# Designing a nanobody against a bacterial TfoX/Sxy family protein

Target, a TfoX/Sxy family protein or one domain of it: MKDGSLEDLPNIGHNLVRKLEDVGILKSEDLLQKGSRAAFMLIRSSDPGACIDMLYALEGAVRGIRWHGLGDEDKQSLRQFYQSIEKSDPDE

Starting nanobody, numbered sequentially along its chain: QVQLQESGGGLVQAGGSLRLSCVASGRISSGILMVWFRQAPGKERKFVAAIREELTYYAESVKGRFTISRDNAKNTVHLQMNSLKPEDTAVYYCHSTSFRTKKIYWGKGTQVTVSS

Predicted complex (target, then binder):
Amino acid sequence: MKDGSLEDLPNIGHNLVRKLEDVGILKSEDLLQKGSRAAFMLIRSSDPGACIDMLYALEGAVRGIRWHGLGDEDKQSLRQFYQSIEKSDPDE
Amino acid sequence: QVQLQESGGGLVQAGGSLRLSCVASGRISSGILMVWFRQAPGKERKFVAAIREELTYYAESVKGRFTISRDNAKNTVHLQMNSLKPEDTAVYYCHSTSFRTKKIYWGKGTQVTVSS
């Protein structure tokens, strides 16, 4: 199957596809190689309102699961990453 | 407030190199994501490269040819552009976004023109 489309991944709707494409993530393998954290940071460069739910969606997509299936330990790790962005801010 | 100023653009032949600089006027720690975008005539701005702490990120079209780096002492981010192609012709913008205020900071841009 030549199915490298982002839309085939769980949690990835049309709006998120557009945001990923804006930062050069065009196919599912590109997202898998970069990982959820890098993809999220890149999207934030164009979308300052990007929130923790988007990070969960991206991680679920990378793992091939719906994001509510992420375990507590994994969510805590993602939240720590999300909070690290808050500590270093140009408007601090 | 952060103010960003790019420099180092110019005209170069295909295969050549340029080094862009972005100087920030506000406090920019290594934990702040700094990004280069570019905009070709008649097109939307497109991501080129980003840096936060020790981590770097590149658009596939520039991977292997461009290198982003930072000089914390000078509050400056650089983009080393090698093996330039005509399709790299664009205005290059330095960019950062605040998580707290949702403000988006752009520099004025620096023109890069690559002739065949």

All structures and binding effects here are computed estimates that no experiment has tested.

## CDR2 and its neighboring loops

Binder R52, in CDR2, rests against target M41 and hydrogen bonds to S84. Does R52E sacrifice predicted binding strength?

Result: Yes, predicted strength is sacrificed, and the binder has no reliable placement. Glutamate is shorter and negative, probably a poor match beside methionine and the target's acidic tail.

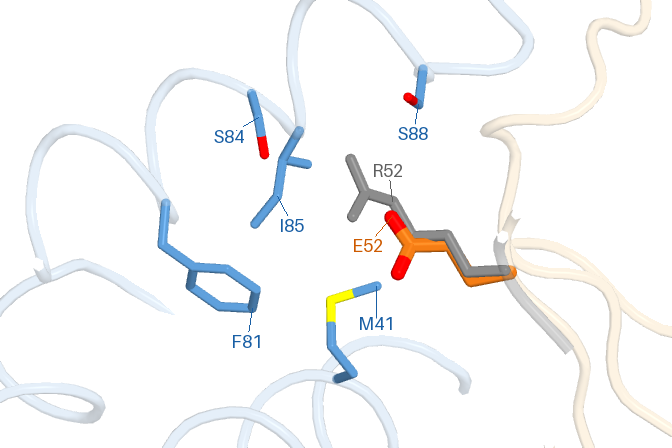
Binder R52E near target M41, S84 and S88, with the old side chain gray, the new one orange and target residues blue. These views use one predicted model apiece and draw its polar contacts as dashes; the text goes by what most predictions agree on, which may be fewer bonds.

In the binder, CDR1's S29 grazes target S88, while CDR3's H95 lies against target S45 and hydrogen bonds to its backbone. May I ask whether S29T with H95Q is bad news for modeled binding?

Result: No, the prediction is very good news, and this becomes the parent sequence. T29 reaches target P90, Q95 keeps histidine's contacts, and binder F99 gains target M41. Flexible glutamine may fit S45 better, though this trial cannot separate the mutations.

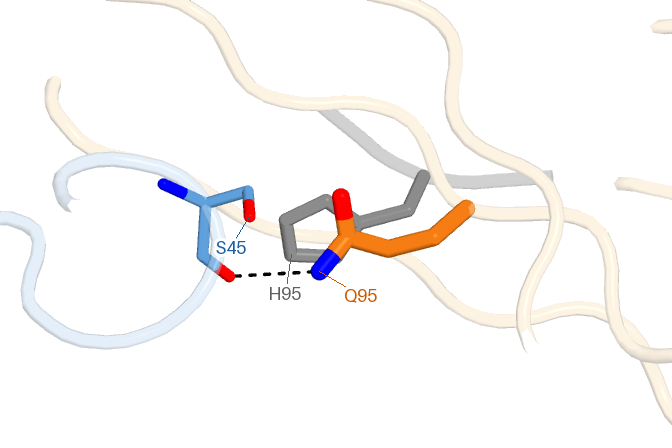
Binder H95Q beside target S45.

Binder S98, in CDR3, now only brushes target D89. Would S98R help or hurt the predicted interaction?

Result: It is predicted to help, and joins the parent sequence. R98 lies along target D89 and P90, where a long, positive side chain plausibly suits the acidic tail.

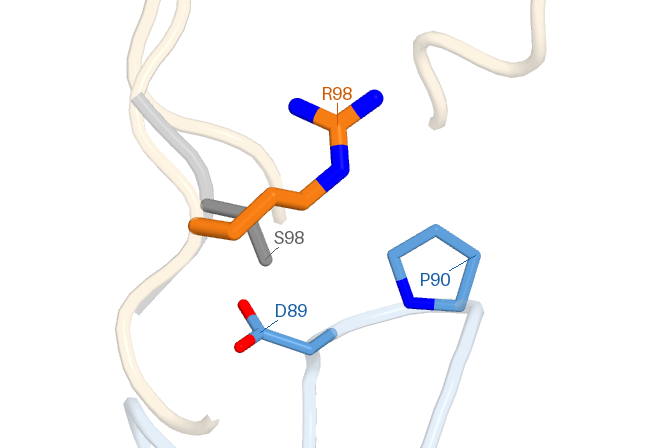
Binder S98R with target D89 and P90.

Binder R52 now contacts target M41 and hydrogen bonds to S88, while CDR3's T101 skims target D89. How do R52Y and T101K together alter the modeled interaction?

Result: The modeled interaction is enhanced, and both are carried forward. Y52 keeps arginine's contacts, K101 hovers near target D89, D91 and E92, and binder R98 gains a salt bridge to D89. The ring against methionine, the charge near the tail, or both could be responsible.

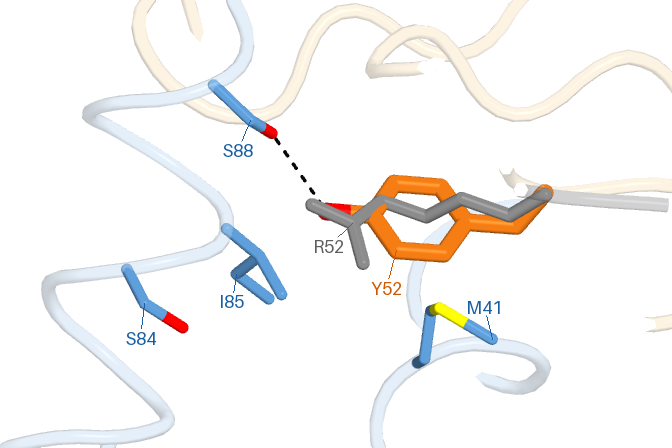
Binder R52Y with target M41, I85 and S88.

## Loops around the target's tail

In the binder's CDR1, G31 lightly touches target I85, S88 and D89, and I32 grazes D89. What happens to predicted binding with G31D and I32V?

Result: Predicted binding weakens, so the parent sequence stays. D31 makes a backbone hydrogen bond to target S88 and V32 meets P90, but binder Y52 loses its hydrogen bond and R98 its salt bridge. The new contacts may displace more useful ones.

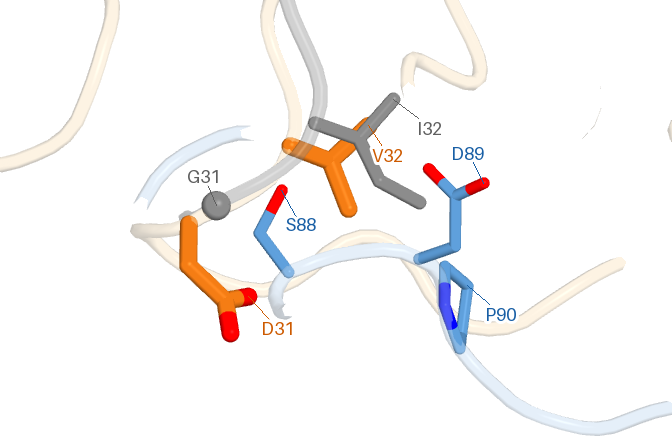
Binder G31D and I32V near target S88, D89 and P90.

In the binder's CDR3, K102 forms a salt bridge with target E86 while close to the like-charged R44, and I104 sits against target S45 and P48. Do K102E and I104A sacrifice computed strength?

Result: Yes, computed strength falls sharply, with no dependable pose, and the pair is dropped. Glutamate could repel target E86 and alanine would cover less of P48; either might explain the loss.

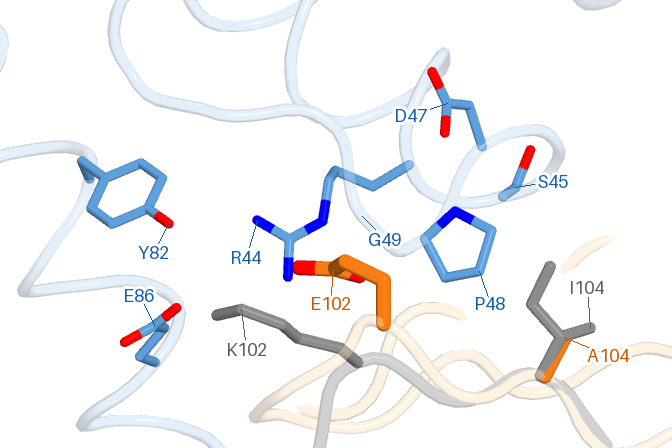
Binder K102E and I104A laid onto the parent's pose, near target R44, S45, P48 and E86.

Binder R100 contacts target D89 and D91, with a backbone hydrogen bond to D89. Is R100K bad news for predicted binding?

Result: The prediction is neither good nor bad, and R100 stays. K100 keeps the backbone bond, touches target E86 and forms a salt bridge with D91, so either positive side chain seems to serve.

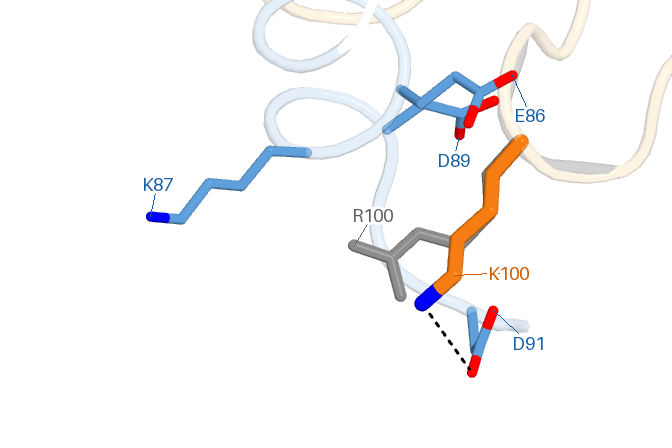
Binder R100K among target E86, D89 and D91.

## CDR3 and the patch around target S45

Binder Q95 hydrogen bonds to the backbone of target S45, and binder I104 covers S45 and P48. Would Q95H with I104E help or hurt the modeled interaction?

Result: The pair is predicted to hurt badly, leaves the pose uncertain and is discarded. A charge against proline may be costly, but the histidine could also be responsible.

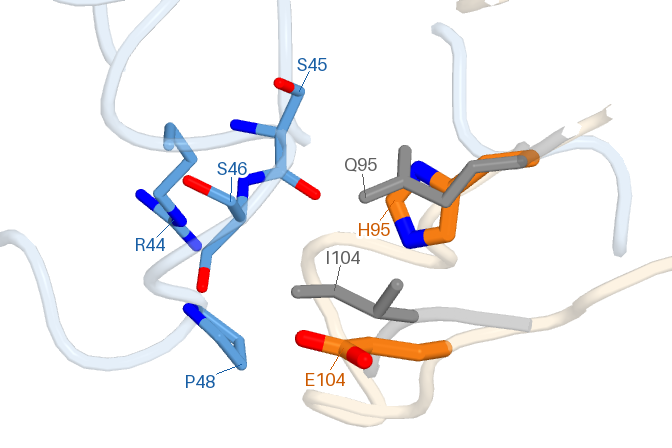
Binder Q95H and I104E near target S45 and P48.

Binder A50, in CDR2, just reaches target L42. Binder F99 nestles among target M41, R44, I85 and E86, with backbone hydrogen bonds to R44 and D89. How do A50K and F99Q alter the predicted interaction?

Result: The predicted interaction is greatly diminished, with no trustworthy pose, and neither is kept. Glutamine may fill the ring's pocket poorly, and lysine may crowd target L42.

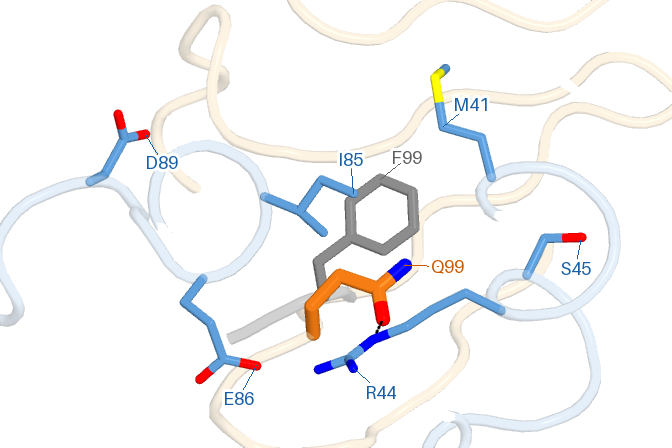
Binder F99Q amid target M41, R44, I85 and E86.

What happens to computed binding with F99Y alone, which adds a hydroxyl to the binder ring between target M41, R44, I85 and E86?

Result: Computed binding gets much weaker, so F99 stays. Y99 loses its contact with target M41 and its backbone bond to R44. The pocket apparently has little tolerance for a polar tip.

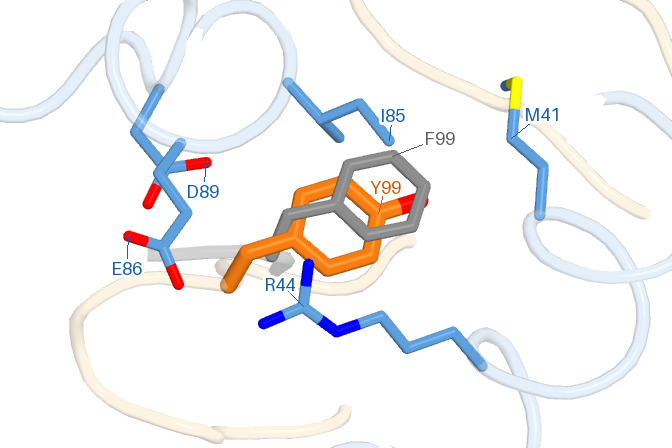
Binder F99Y amid target M41, R44, I85 and E86.

Does Q95H on its own, replacing the binder glutamine bonded to target S45, sacrifice predicted strength?

Result: Yes, a great deal of predicted strength is lost, along with any reliable pose, so Q95 stays. This suggests glutamine contributed to the earlier gain alongside S29T. Histidine made the same contacts in the starting design, so contacts alone do not explain the gap.

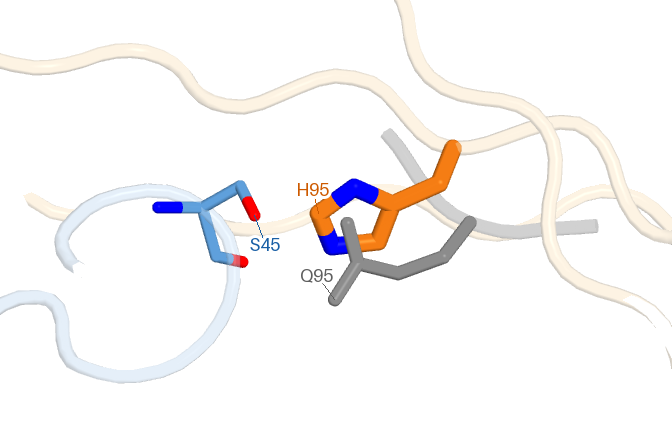
Binder Q95H beside target S45.

Binder T97 leans on target R44 and S45, and binder R100 on target D89 and D91. May I ask whether T97I with R100G is bad news for modeled binding?

Result: Yes, the prediction is very bad news: the pose is uncertain and the pair is dropped. Isoleucine may be too bulky, while glycine removes a positive charge and may loosen CDR3.

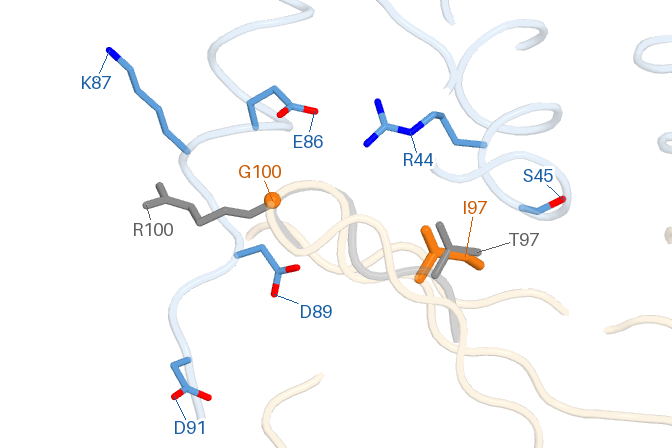
Binder T97I and R100G with target R44, S45, D89 and D91.

## CDR1 and the rim of the interface

Binder T29 makes only glancing contact with target S88 and P90. Would T29G help or hurt the predicted interaction?

Result: Neither, really, in the prediction, and T29 stays. G29 has no consistent target contact, suggesting that this side chain matters little.

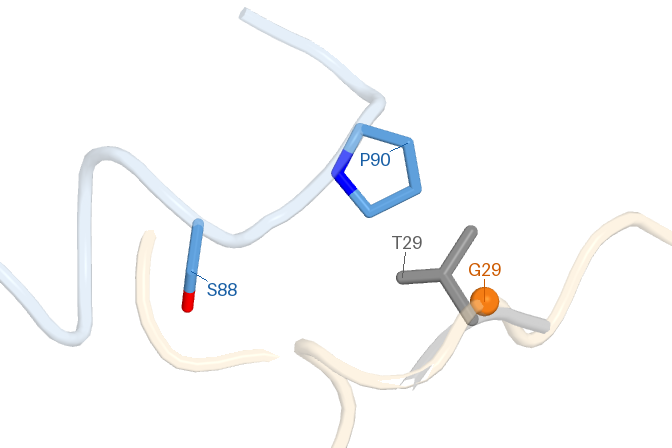
Binder T29G near target S88 and P90.

Binder I32 grazes target D89. How does I32L alter the computed interaction?

Result: The computed interaction is diminished, so I32 remains. L32 touches target D89 just as lightly, but binder R98 loses its salt bridge and T97 its contact with target R44, although R100 gains a bridge to D91. Isoleucine's shape may help position CDR3.

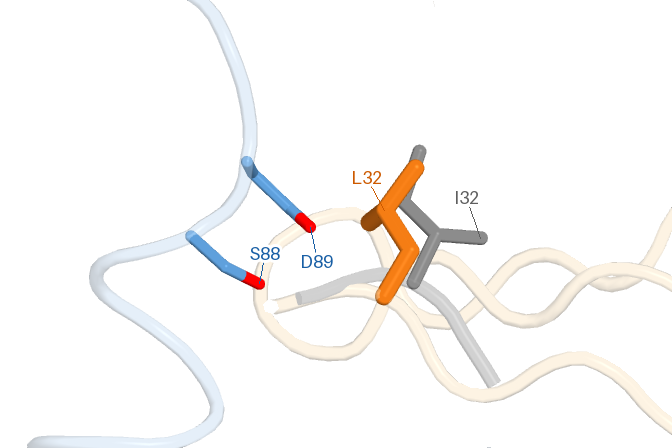
Binder I32L near target S88 and D89.

Binder K101 skims target D89, D91 and E92, and binder I104 rests against target S45 and P48. What happens to predicted binding with K101T and I104L?

Result: Predicted binding is roughly unchanged, as the parent sequence is retained. T101 hydrogen bonds to target E92, and L104 keeps isoleucine's contacts. Lysine thus seems dispensable, which hints that R52Y drove their shared gain.

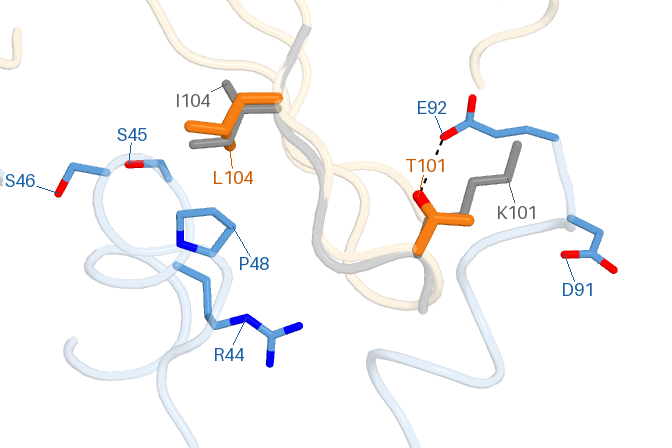
Binder K101T and I104L with target S45, P48, D91 and E92.

## Contacts along the target's M41 helix

In the binder's CDR1, L33 contacts target M41 and V35 brushes target S45. Do L33P and V35Q sacrifice modeled strength?

Result: Yes, modeled strength drops steeply, and both are discarded. P33 touches target M41 and S45, and Q35 hydrogen bonds to S45 and the L42 backbone. However, binder Y52 loses its bond to target S88 and binder Y57 leaves M41, suggesting a less favorable seating.

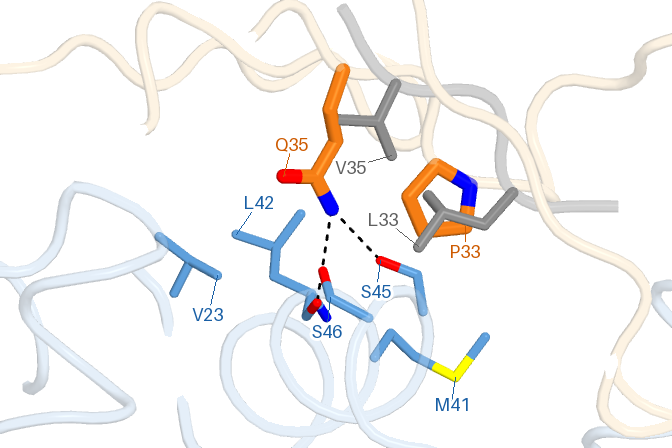
Binder L33P and V35Q against target M41, L42 and S45.

Binder Y52 lies against target M41 and hydrogen bonds to S88. Is Y52D bad news for predicted binding?

Result: Yes, the prediction is far worse, with no dependable pose, so Y52 stays. As with glutamate, an acid probably cannot supply the reach and packing of arginine or tyrosine.

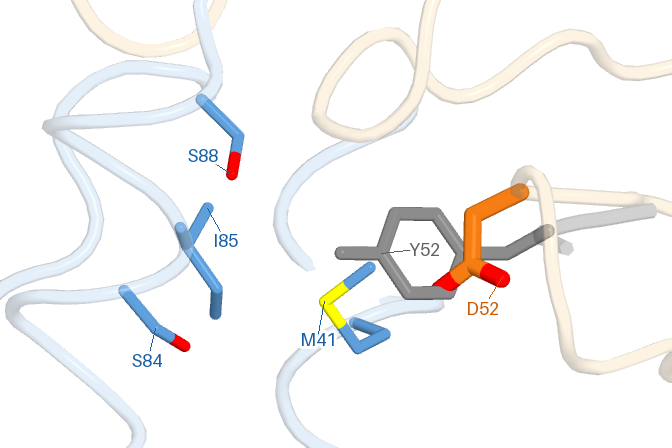
Binder Y52D near target M41, I85 and S88.

Binder T97 sits against target R44 and S45. Would T97L help or hurt the computed interaction?

Result: It is predicted to hurt greatly and is dropped. L97 keeps target R44 but loses S45, while binder R98 loses D89 and binder F99 loses E86. A larger side chain probably pushes CDR3 out of place.

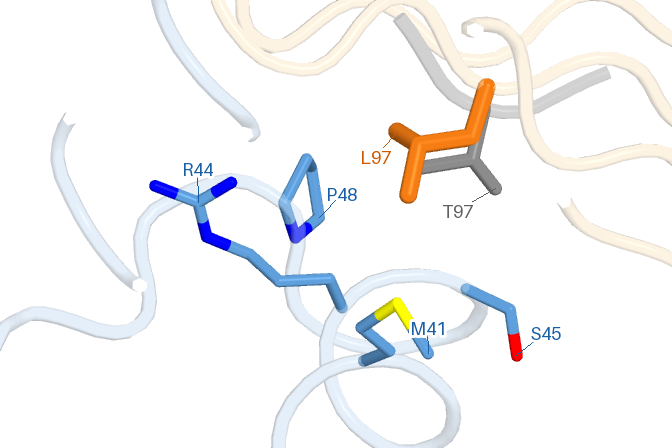
Binder T97L near target R44, S45 and P48.

## What this target wants from a binder

The best design carries S29T, R52Y, H95Q, S98R and T101K, and its predicted binding is far better than at the start: QVQLQESGGGLVQAGGSLRLSCVASGRITSGILMVWFRQAPGKERKFVAAIYEELTYYAESVKGRFTISRDNAKNTVHLQMNSLKPEDTAVYYCQSTRFRKKKIYWGKGTQVTVSS

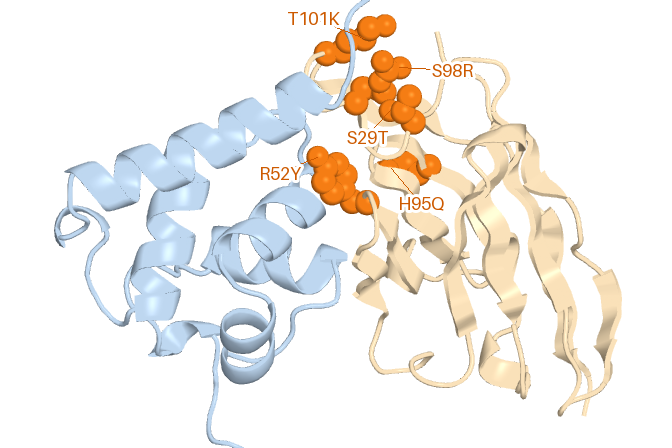
The final complex, target pale blue and binder pale orange, with side chains that differ from the start as orange spheres.

The predictions favor an interface centered on CDR3: phenylalanine at binder position 99 between target M41 and I85, glutamine at 95 against target S45, and a compact threonine at 97. Toward the target's acidic tail, they favor arginine at binder position 98 and either arginine or lysine at 100.

Binder Y52 bridges target M41 and S88, with binder L33, F47 and Y57 covering the nonpolar patch around target M41 and L42. Isoleucine is preferred at binder position 32, isoleucine or leucine appears to suit 104, and 29 and 101 look tolerant.

The predictions argue against acids at binder position 52, a polar group at 99, histidine at 95 and extra bulk at 97. Acids at 31, 102 and 104, alanine at 104, lysine at 50, glycine at 100, proline at 33 and glutamine at 35 are also suspect, though each was tried only alongside another mutation.